Mutating an antibody Fv against a bacterial putative pre-16S rRNA nuclease

Target nuclease, possibly one domain of it: MRWLSIDHGTKKIGLAFSDELEILASPFEVWPQEEERTLDRLARLCREEGVQALCVGLPRHKDGAESATAPAARAFGESLAARTGLPLRFVNEHLSSAEAERLLRERGVKPEKRKLLLDAAAAAVILSELLEDRRAKGIAPAELD

Starting Fv: VH: EVQLVQSGAEVKKPGASVKVSCKASGYEHFLAMIYWVRQAPGQGLEWIGEIAALFLKTNFNEKFKSRATLTVDTSTSTAYLELSSLRSEDTAVYYCARNSMRGYWGQGTLVTVSS VL: DIQMTQSPSSLSASVGDRVTITCKASQNIRRNLAWFQQKPGKAPKGLIRSGSTLLSGVPSRFSGSGSGTDFTLTISSLQPEDFATYYCQQGQRGTLTFGQGTKVEIK

A model of the two together, with the target as the first chain:
Amino acid sequence: MRWLSIDHGTKKIGLAFSDELEILASPFEVWPQEEERTLDRLARLCREEGVQALCVGLPRHKDGAESATAPAARAFGESLAARTGLPLRFVNEHLSSAEAERLLRERGVKPEKRKLLLDAAAAAVILSELLEDRRAKGIAPAELD
Amino acid sequence: EVQLVQSGAEVKKPGASVKVSCKASGYEHFLAMIYWVRQAPGQGLEWIGEIAALFLKTNFNEKFKSRATLTVDTSTSTAYLELSSLRSEDTAVYYCARNSMRGYWGQGTLVTVSS
Amino acid sequence: DIQMTQSPSSLSASVGDRVTITCKASQNIRRNLAWFQQKPGKAPKGLIRSGSTLLSGVPSRFSGSGSGTDFTLTISSLQPEDFATYYCQQGQRGTLTFGQGTKVEIK
Repeated sequence: MRWLSIDHGTKKIGLAFSDELEILASPFEVWPQEEERTLDRLARLCREEGVQALCVGLPRHKDGAESATAPAARAFGESLAARTGLPLRFVNEHLSSAEAERLLRERGVKPEKRKLLLDAAAAAVILSELLEDRRAKGIAPAELD
Repeated sequence: EVQLVQSGAEVKKPGASVKVSCKASGYEHFLAMIYWVRQAPGQGLEWIGEIAALFLKTNFNEKFKSRATLTVDTSTSTAYLELSSLRSEDTAVYYCARNSMRGYWGQGTLVTVSS
Repeated sequence: DIQMTQSPSSLSASVGDRVTITCKASQNIRRNLAWFQQKPGKAPKGLIRSGSTLLSGVPSRFSGSGSGTDFTLTISSLQPEDFATYYCQQGQRGTLTFGQGTKVEIK
């Protein structure tokens, strides 16, 4: 399935896609978070990009407790799923931003530009973990689980 | 808006290699997924492979896996396809596409393999 | 290895005709099928995804149907700009595979 992954934030959202084969995940874009307008724009994107499933990151504290921002991310994901009719999965965002920043640095992205791309890279890290987990469990790309 | 600009036409002899470039304009950094497809004269489309630049991960059509290399240079927002051990049947127009094959495509690069 | 077979390989039609192109997969691909249009000297353009979902900017005279192994692209009333080659494409089980193409020509 082609997945859309969302790293939800109060000011910005990071977006990433999988290929239809669920082999690769890649960052797409960082968008301003404008509530209903962003949900409408995402629903349009899902149609245009042939998205078949949604993945939303849930922030967690270092101790594993759910972050104060996780309810907002959950509500956003559920609203998007309702608008699109697409299946939704949540993924814990354990160290996804740190890993995303490390990868951007390794690819030679300059510090000021890493900040602009970080949320999209984090969405890609979250999605890559989901895809690896699905492969490890033997879930075929045409199956939801 | 993103435009994908590919390198110019090339003529190669059998056994040589070719390296086709695909530069994204309108973006500061090229981290999106890149697909590569070719089309022999008068023939249909053939998928070669794809690359996810952030992870440096690739996926290839098995037919090309031993001869094709996909790379990305993020400083120039340029993706590359290198195809080695060229044969006459590798004569084709080579295309790149960003994010998905229904999205933005490059203009194509004709590679001619002849003695 | 999923093979995609299009029918017909070519057809001649007049403006206003209803055109139907079929694509058959060698295995069940559910709805993981896309349709592309290609005009001479141009890169392919996406039309339909997931069997039946029209892409943005694609005229409503195009429609897709089918699931499993048998898929259909229909142009309800052929226009002058629709004379092109059409490809189906599947993306399942680790590979992307195109049909051989269907050329739609002016009669």

Binder residues carry H: or L: for the heavy or light chain, target residues have no prefix, and numbering is sequential along each chain. All structures are models, and whether a mutation strengthens, weakens or preserves binding is computed, not measured.

The site centers on the target strand from L24 to E29. On one side lie the nonpolar helix residues L103, L104, A121 and V125, with R107 and K113 nearby. Elsewhere lie the acidic D19, E20, E48 and E49, and the tail around A142. At the start, H:M33 covers the strand, H:L54 and H:F55 rest against the helices, and CDR-H3 meets R2 and E49.

Round 1 mutates L to F at position H:31 and Q to Y at position L:92. The pair may make the Fv a more potent binder than the starting design, and is kept. In CDR-H1, leucine touches P27 and hydrogen-bonds to S26 through its backbone. Phenylalanine keeps both and also reaches L104, R107, V109 and L117, plausibly filling a largely nonpolar patch. In CDR-L3, tyrosine settles against A142, which glutamine only grazes. Either mutation could be responsible.

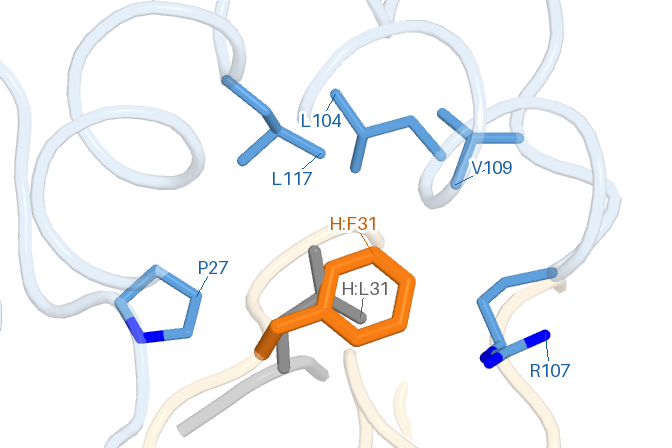
L to F at H:31, with the old side chain in gray, the new one in orange, and target P27, L104, R107, V109 and L117 in blue. The close-ups each come from a single predicted structure, whose polar contacts are dashed; the text follows the consensus of the predictions, so the two can differ.

Round 2 mutates M to Y at position H:101. Predicted binding vs. the running best: stronger, so it carries forward. This CDR-H3 methionine has no lasting contact, whereas tyrosine lies against E49 and forms a backbone hydrogen bond to it. H:Y27 also gains V109 and L117. Anchoring an idle loop position probably helps.

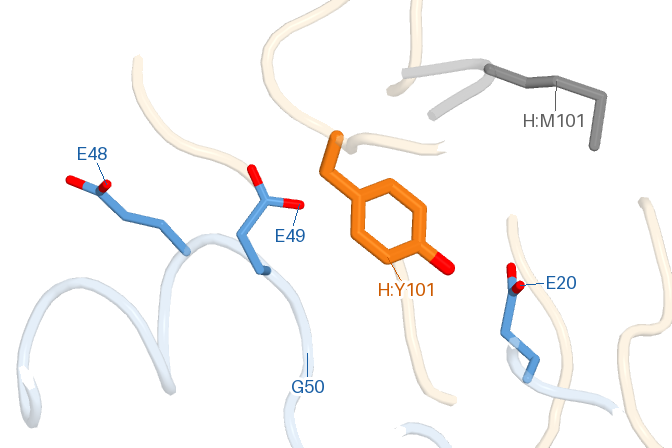
M to Y at H:101 near E20, E48, E49 and G50, with the old binder overlaid on the new pose.

Round 3 mutates F to L at position H:30. The modelled interaction with the target is essentially unaffected, and phenylalanine stays. Leucine touches R107, where phenylalanine has no stable partner. Within the same loop, H:E28 picks up K113 and L117 while H:Y27 loses them and V109, so the gains and losses may cancel.

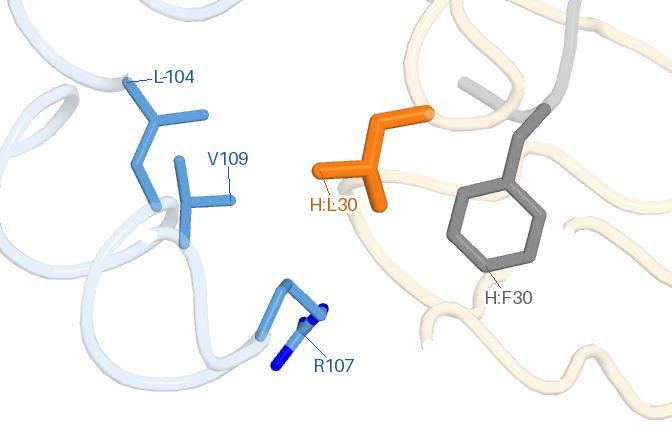
F to L at H:30, with L104, R107 and V109.

Round 4 mutates K to Q at position H:57 and L to R at position L:96. Together they are predicted to make the binder far less potent than the running best, and are dropped. The CDR-H2 lysine hydrogen-bonds to the I23 backbone and touches L24. Glutamine retains only L24, though it removes a like charge near R135. In CDR-L3, arginine trades nonpolar contact with L21 for a salt bridge to E20. That bridge apparently cannot offset the losses, which include the bond from H:N99 to R2.

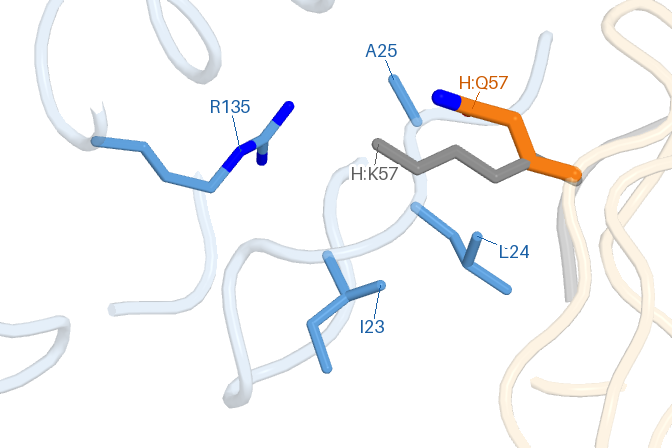
K to Q at H:57, with I23, L24, A25 and R135.

Round 5 mutates Y to F at position H:35. Expected binding vs. the running best: weaker, so tyrosine stays. Removing just the hydroxyl eliminates a hydrogen bond to E20, and H:N99 also loses its bonds to R2 and E20. The hydroxyl seems to support a polar network around this carboxylate.

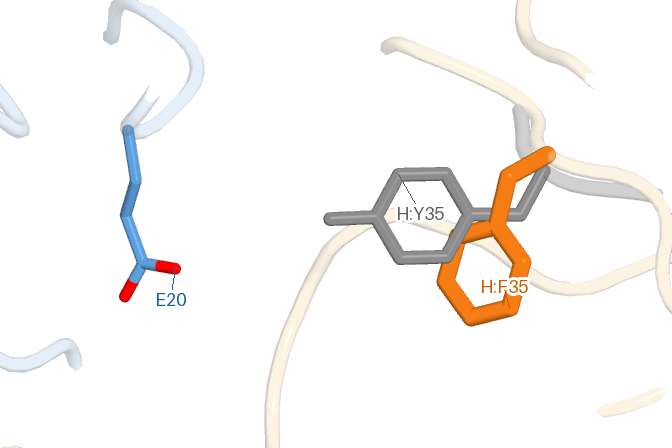
Y to F at H:35, with E20.

Round 6 mutates R to G at position L:30. The computed interaction suffers, and the mutation is discarded. This CDR-L1 arginine hydrogen-bonds to the A142 backbone and forms a salt bridge with E143. Glycine does neither, suggesting that the acidic tail favors a long, positive side chain.

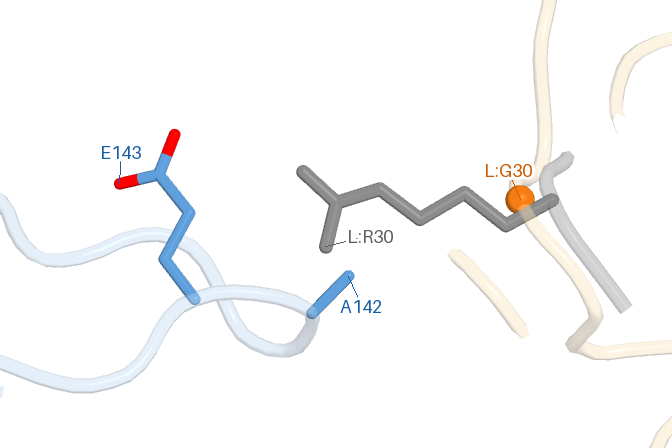
R to G at L:30, with A142 and E143.

Round 7 mutates M to I at position H:33 and L to Y at position L:96. These may make the binder more potent than the running best, and both carry forward. Isoleucine still covers D19, L24, A25 and S26, but gives up S18 and a backbone hydrogen bond to S26. Tyrosine preserves leucine's contact with L21 and adds hydrogen bonds to the side chain and backbone of E20. A ring with a hydroxyl plausibly suits these adjacent nonpolar and acidic residues, though neither mutation is tested alone.

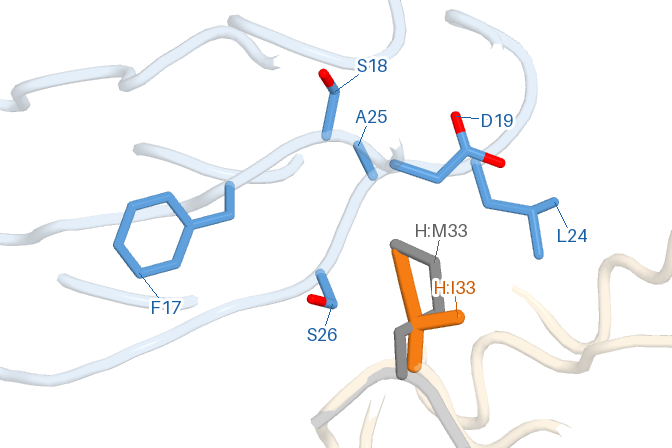
M to I at H:33, with F17, S18, D19, L24, A25 and S26.

Round 8 mutates Y to M at position H:27 and A to P at position H:32. Predicted binding vs. the running best: weaker, and neither is kept. Tyrosine lies against V109, K113 and L117, while methionine finds no lasting partner. Proline, like alanine, only brushes the strand, and H:F31 loses R107. The missing ring or a stiffened CDR-H1 could explain the decline.

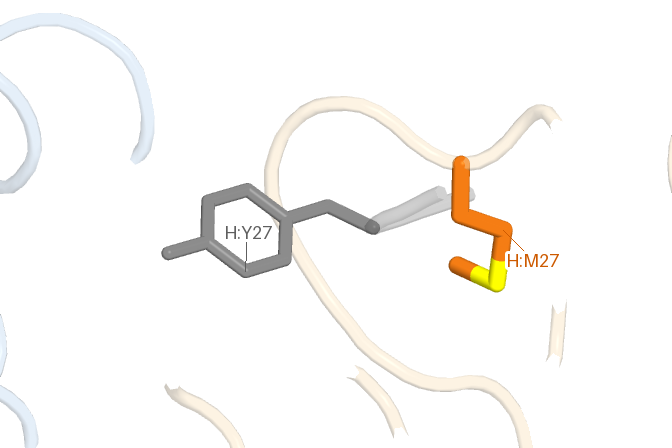
Y to M at H:27, with the old binder overlaid on the new pose and no target residue close enough to draw.

Round 9 mutates L to I at position H:56 and K to Y at position H:57. The modelled interaction suffers badly, so both are dropped. Isoleucine touches R107 as leucine does. Tyrosine rests against I23 and L24 but lacks lysine's bond to the I23 backbone and its salt bridge to E132, present in the running best. The pose shifts, and H:I33 loses D19 and S26. Lysine may help hold the binder in register.

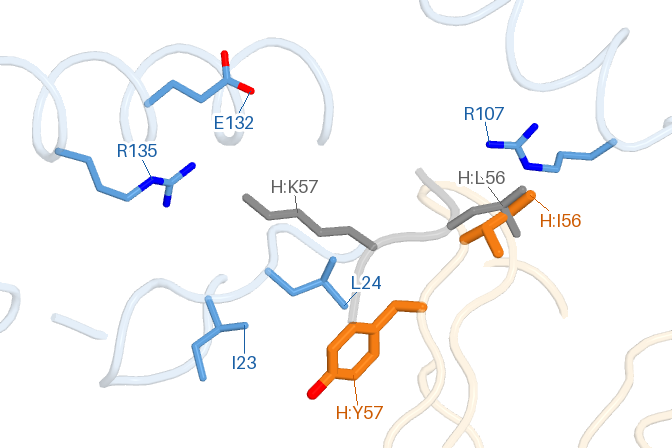
L to I at H:56 and K to Y at H:57, with I23, L24, R107, E132 and R135.

Round 10 mutates S to D at position H:100 and Y to K at position L:96. The pair may leave the binder less potent than the running best, and is set aside. Serine hydrogen-bonds to E49, whereas aspartate hardly reaches it and may be repelled. Lysine keeps L21 but replaces tyrosine's hydrogen bonds to E20 with a salt bridge. As in round 4, a positive residue at L:96 accompanies loss of the bond from H:N99 to R2.

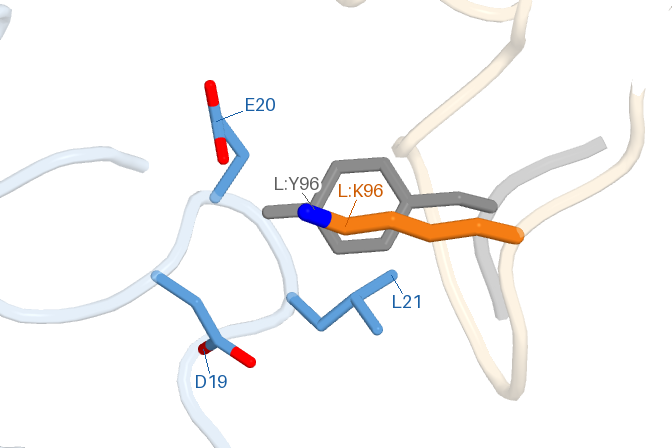
Y to K at L:96, with D19, E20 and L21.

Round 11 mutates F to Y at position H:55 and R to K at position L:30. Computed binding vs. the running best: about equivalent, and the running best stands. Tyrosine retains L103, V125 and S128 but loses A25 and A124. Lysine reproduces arginine's bonds to A142 and E143, consistent with the tail accepting either positive side chain.

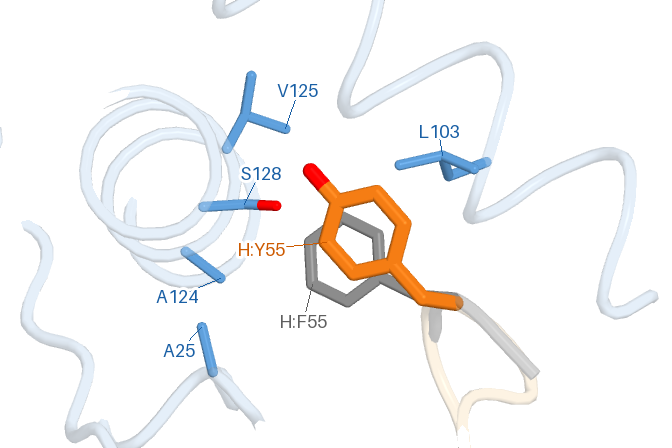
F to Y at H:55, with A25, L103, A124, V125 and S128.

Round 12 mutates T to W at position H:58 and Y to K at position H:101. The predicted interaction is largely unaffected, and neither is adopted. Tryptophan, like threonine, only skims L24. Lysine keeps both contacts with E49, adds E48, and turns tyrosine's hydrogen bond to E20 into a salt bridge. H:101 seems to accept either residue that can reach these carboxylates with a polar tip.

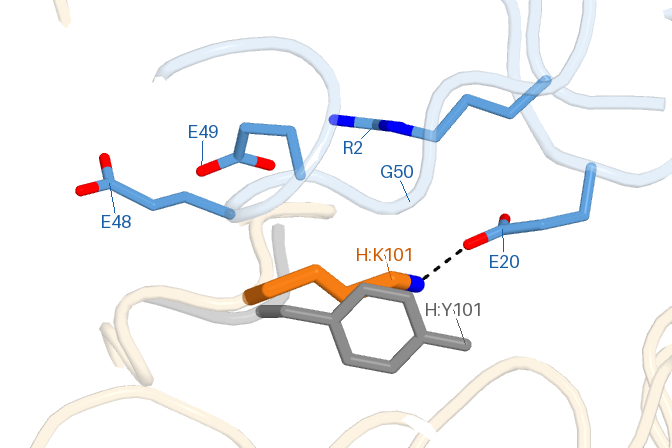
Y to K at H:101, with R2, E20, E48, E49 and G50.

Round 13 mutates N to W at position H:59 and S to K at position H:100. They may render the binder less potent than the running best, and are discarded. Tryptophan touches only I23, as asparagine does. Lysine exchanges serine's bond to E49 for a salt bridge with E20, while H:N99 loses its bond to R2 and H:Y101 its backbone bond to E49. Either charge at H:100 may unsettle CDR-H3, although both come with a second mutation.

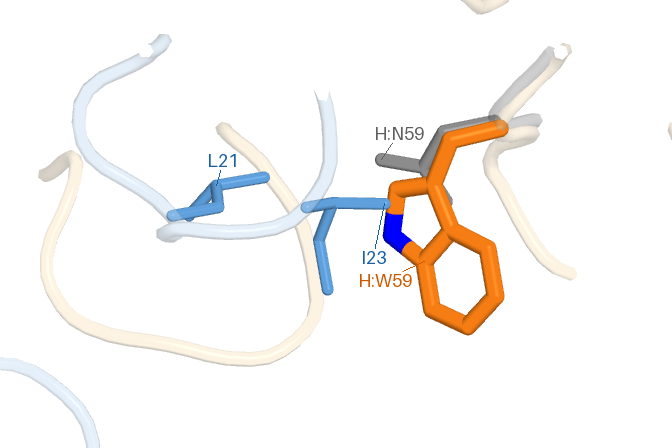
N to W at H:59, with L21 and I23.

Round 14 mutates E to Y at position H:50 and K to Y at position H:57. Expected binding vs. the running best: far weaker, and both are dropped. The CDR-H2 glutamate touches L24 and D19, despite sharing D19's charge. Tyrosine removes that repulsion but keeps only L24. H:Y57 also keeps only L24, without lysine's bonds to I23 and E132. Every replacement of H:K57 coincides with a large predicted drop, which implicates the lysine without isolating it.

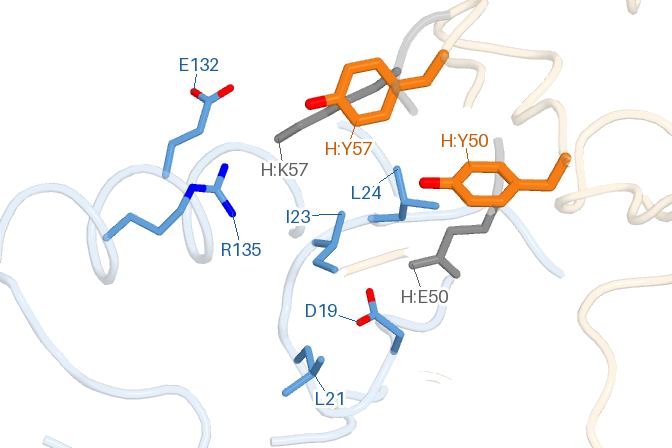
E to Y at H:50 and K to Y at H:57, with D19, L21, I23, L24, E132 and R135.

The best design overall comes from round 7 and carries H:F31, H:I33, H:Y101, L:Y92 and L:Y96. It is predicted to bind far better than the start, with a confidently modelled interface.

Final Fv: VH: EVQLVQSGAEVKKPGASVKVSCKASGYEHFFAIIYWVRQAPGQGLEWIGEIAALFLKTNFNEKFKSRATLTVDTSTSTAYLELSSLRSEDTAVYYCARNSYRGYWGQGTLVTVSS VL: DIQMTQSPSSLSASVGDRVTITCKASQNIRRNLAWFQQKPGKAPKGLIRSGSTLLSGVPSRFSGSGSGTDFTLTISSLQPEDFATYYCQQGYRGTYTFGQGTKVEIK

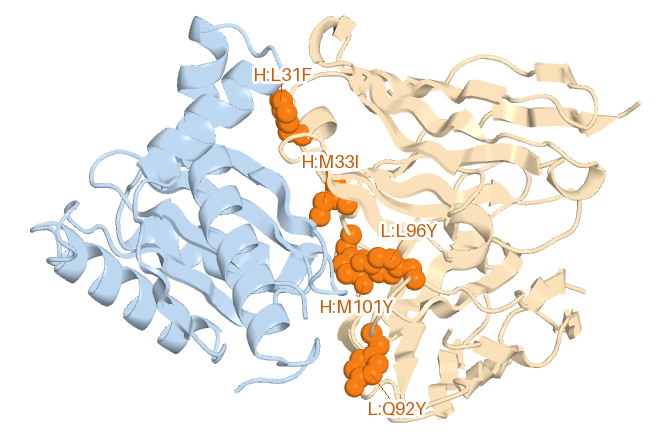
The final complex, with the target in pale blue, the binder in pale orange, and side chains that differ from the start as orange spheres.

The predictions favor nonpolar cover over the strand and helices: aromatic rings at H:27 and H:31 near V109 and L117, and H:I33, H:L54 and a ring at H:55 across L24 to P27, L103 and V125. Around E20 and E49 they favor hydrogen-bond donors: tyrosine at H:35 and L:96, serine at H:100, and tyrosine or lysine at H:101. They also favor lysine at H:57 for I23 and E132, and arginine or lysine at L:30 for the tail.

They argue against removing the H:35 hydroxyl or the L:30 side chain and, from paired mutations only, against replacing H:K57 or placing charges at H:100 or L:96. A new salt bridge to E20 is not enough in itself, since no variant mutated to form one is predicted to bind better.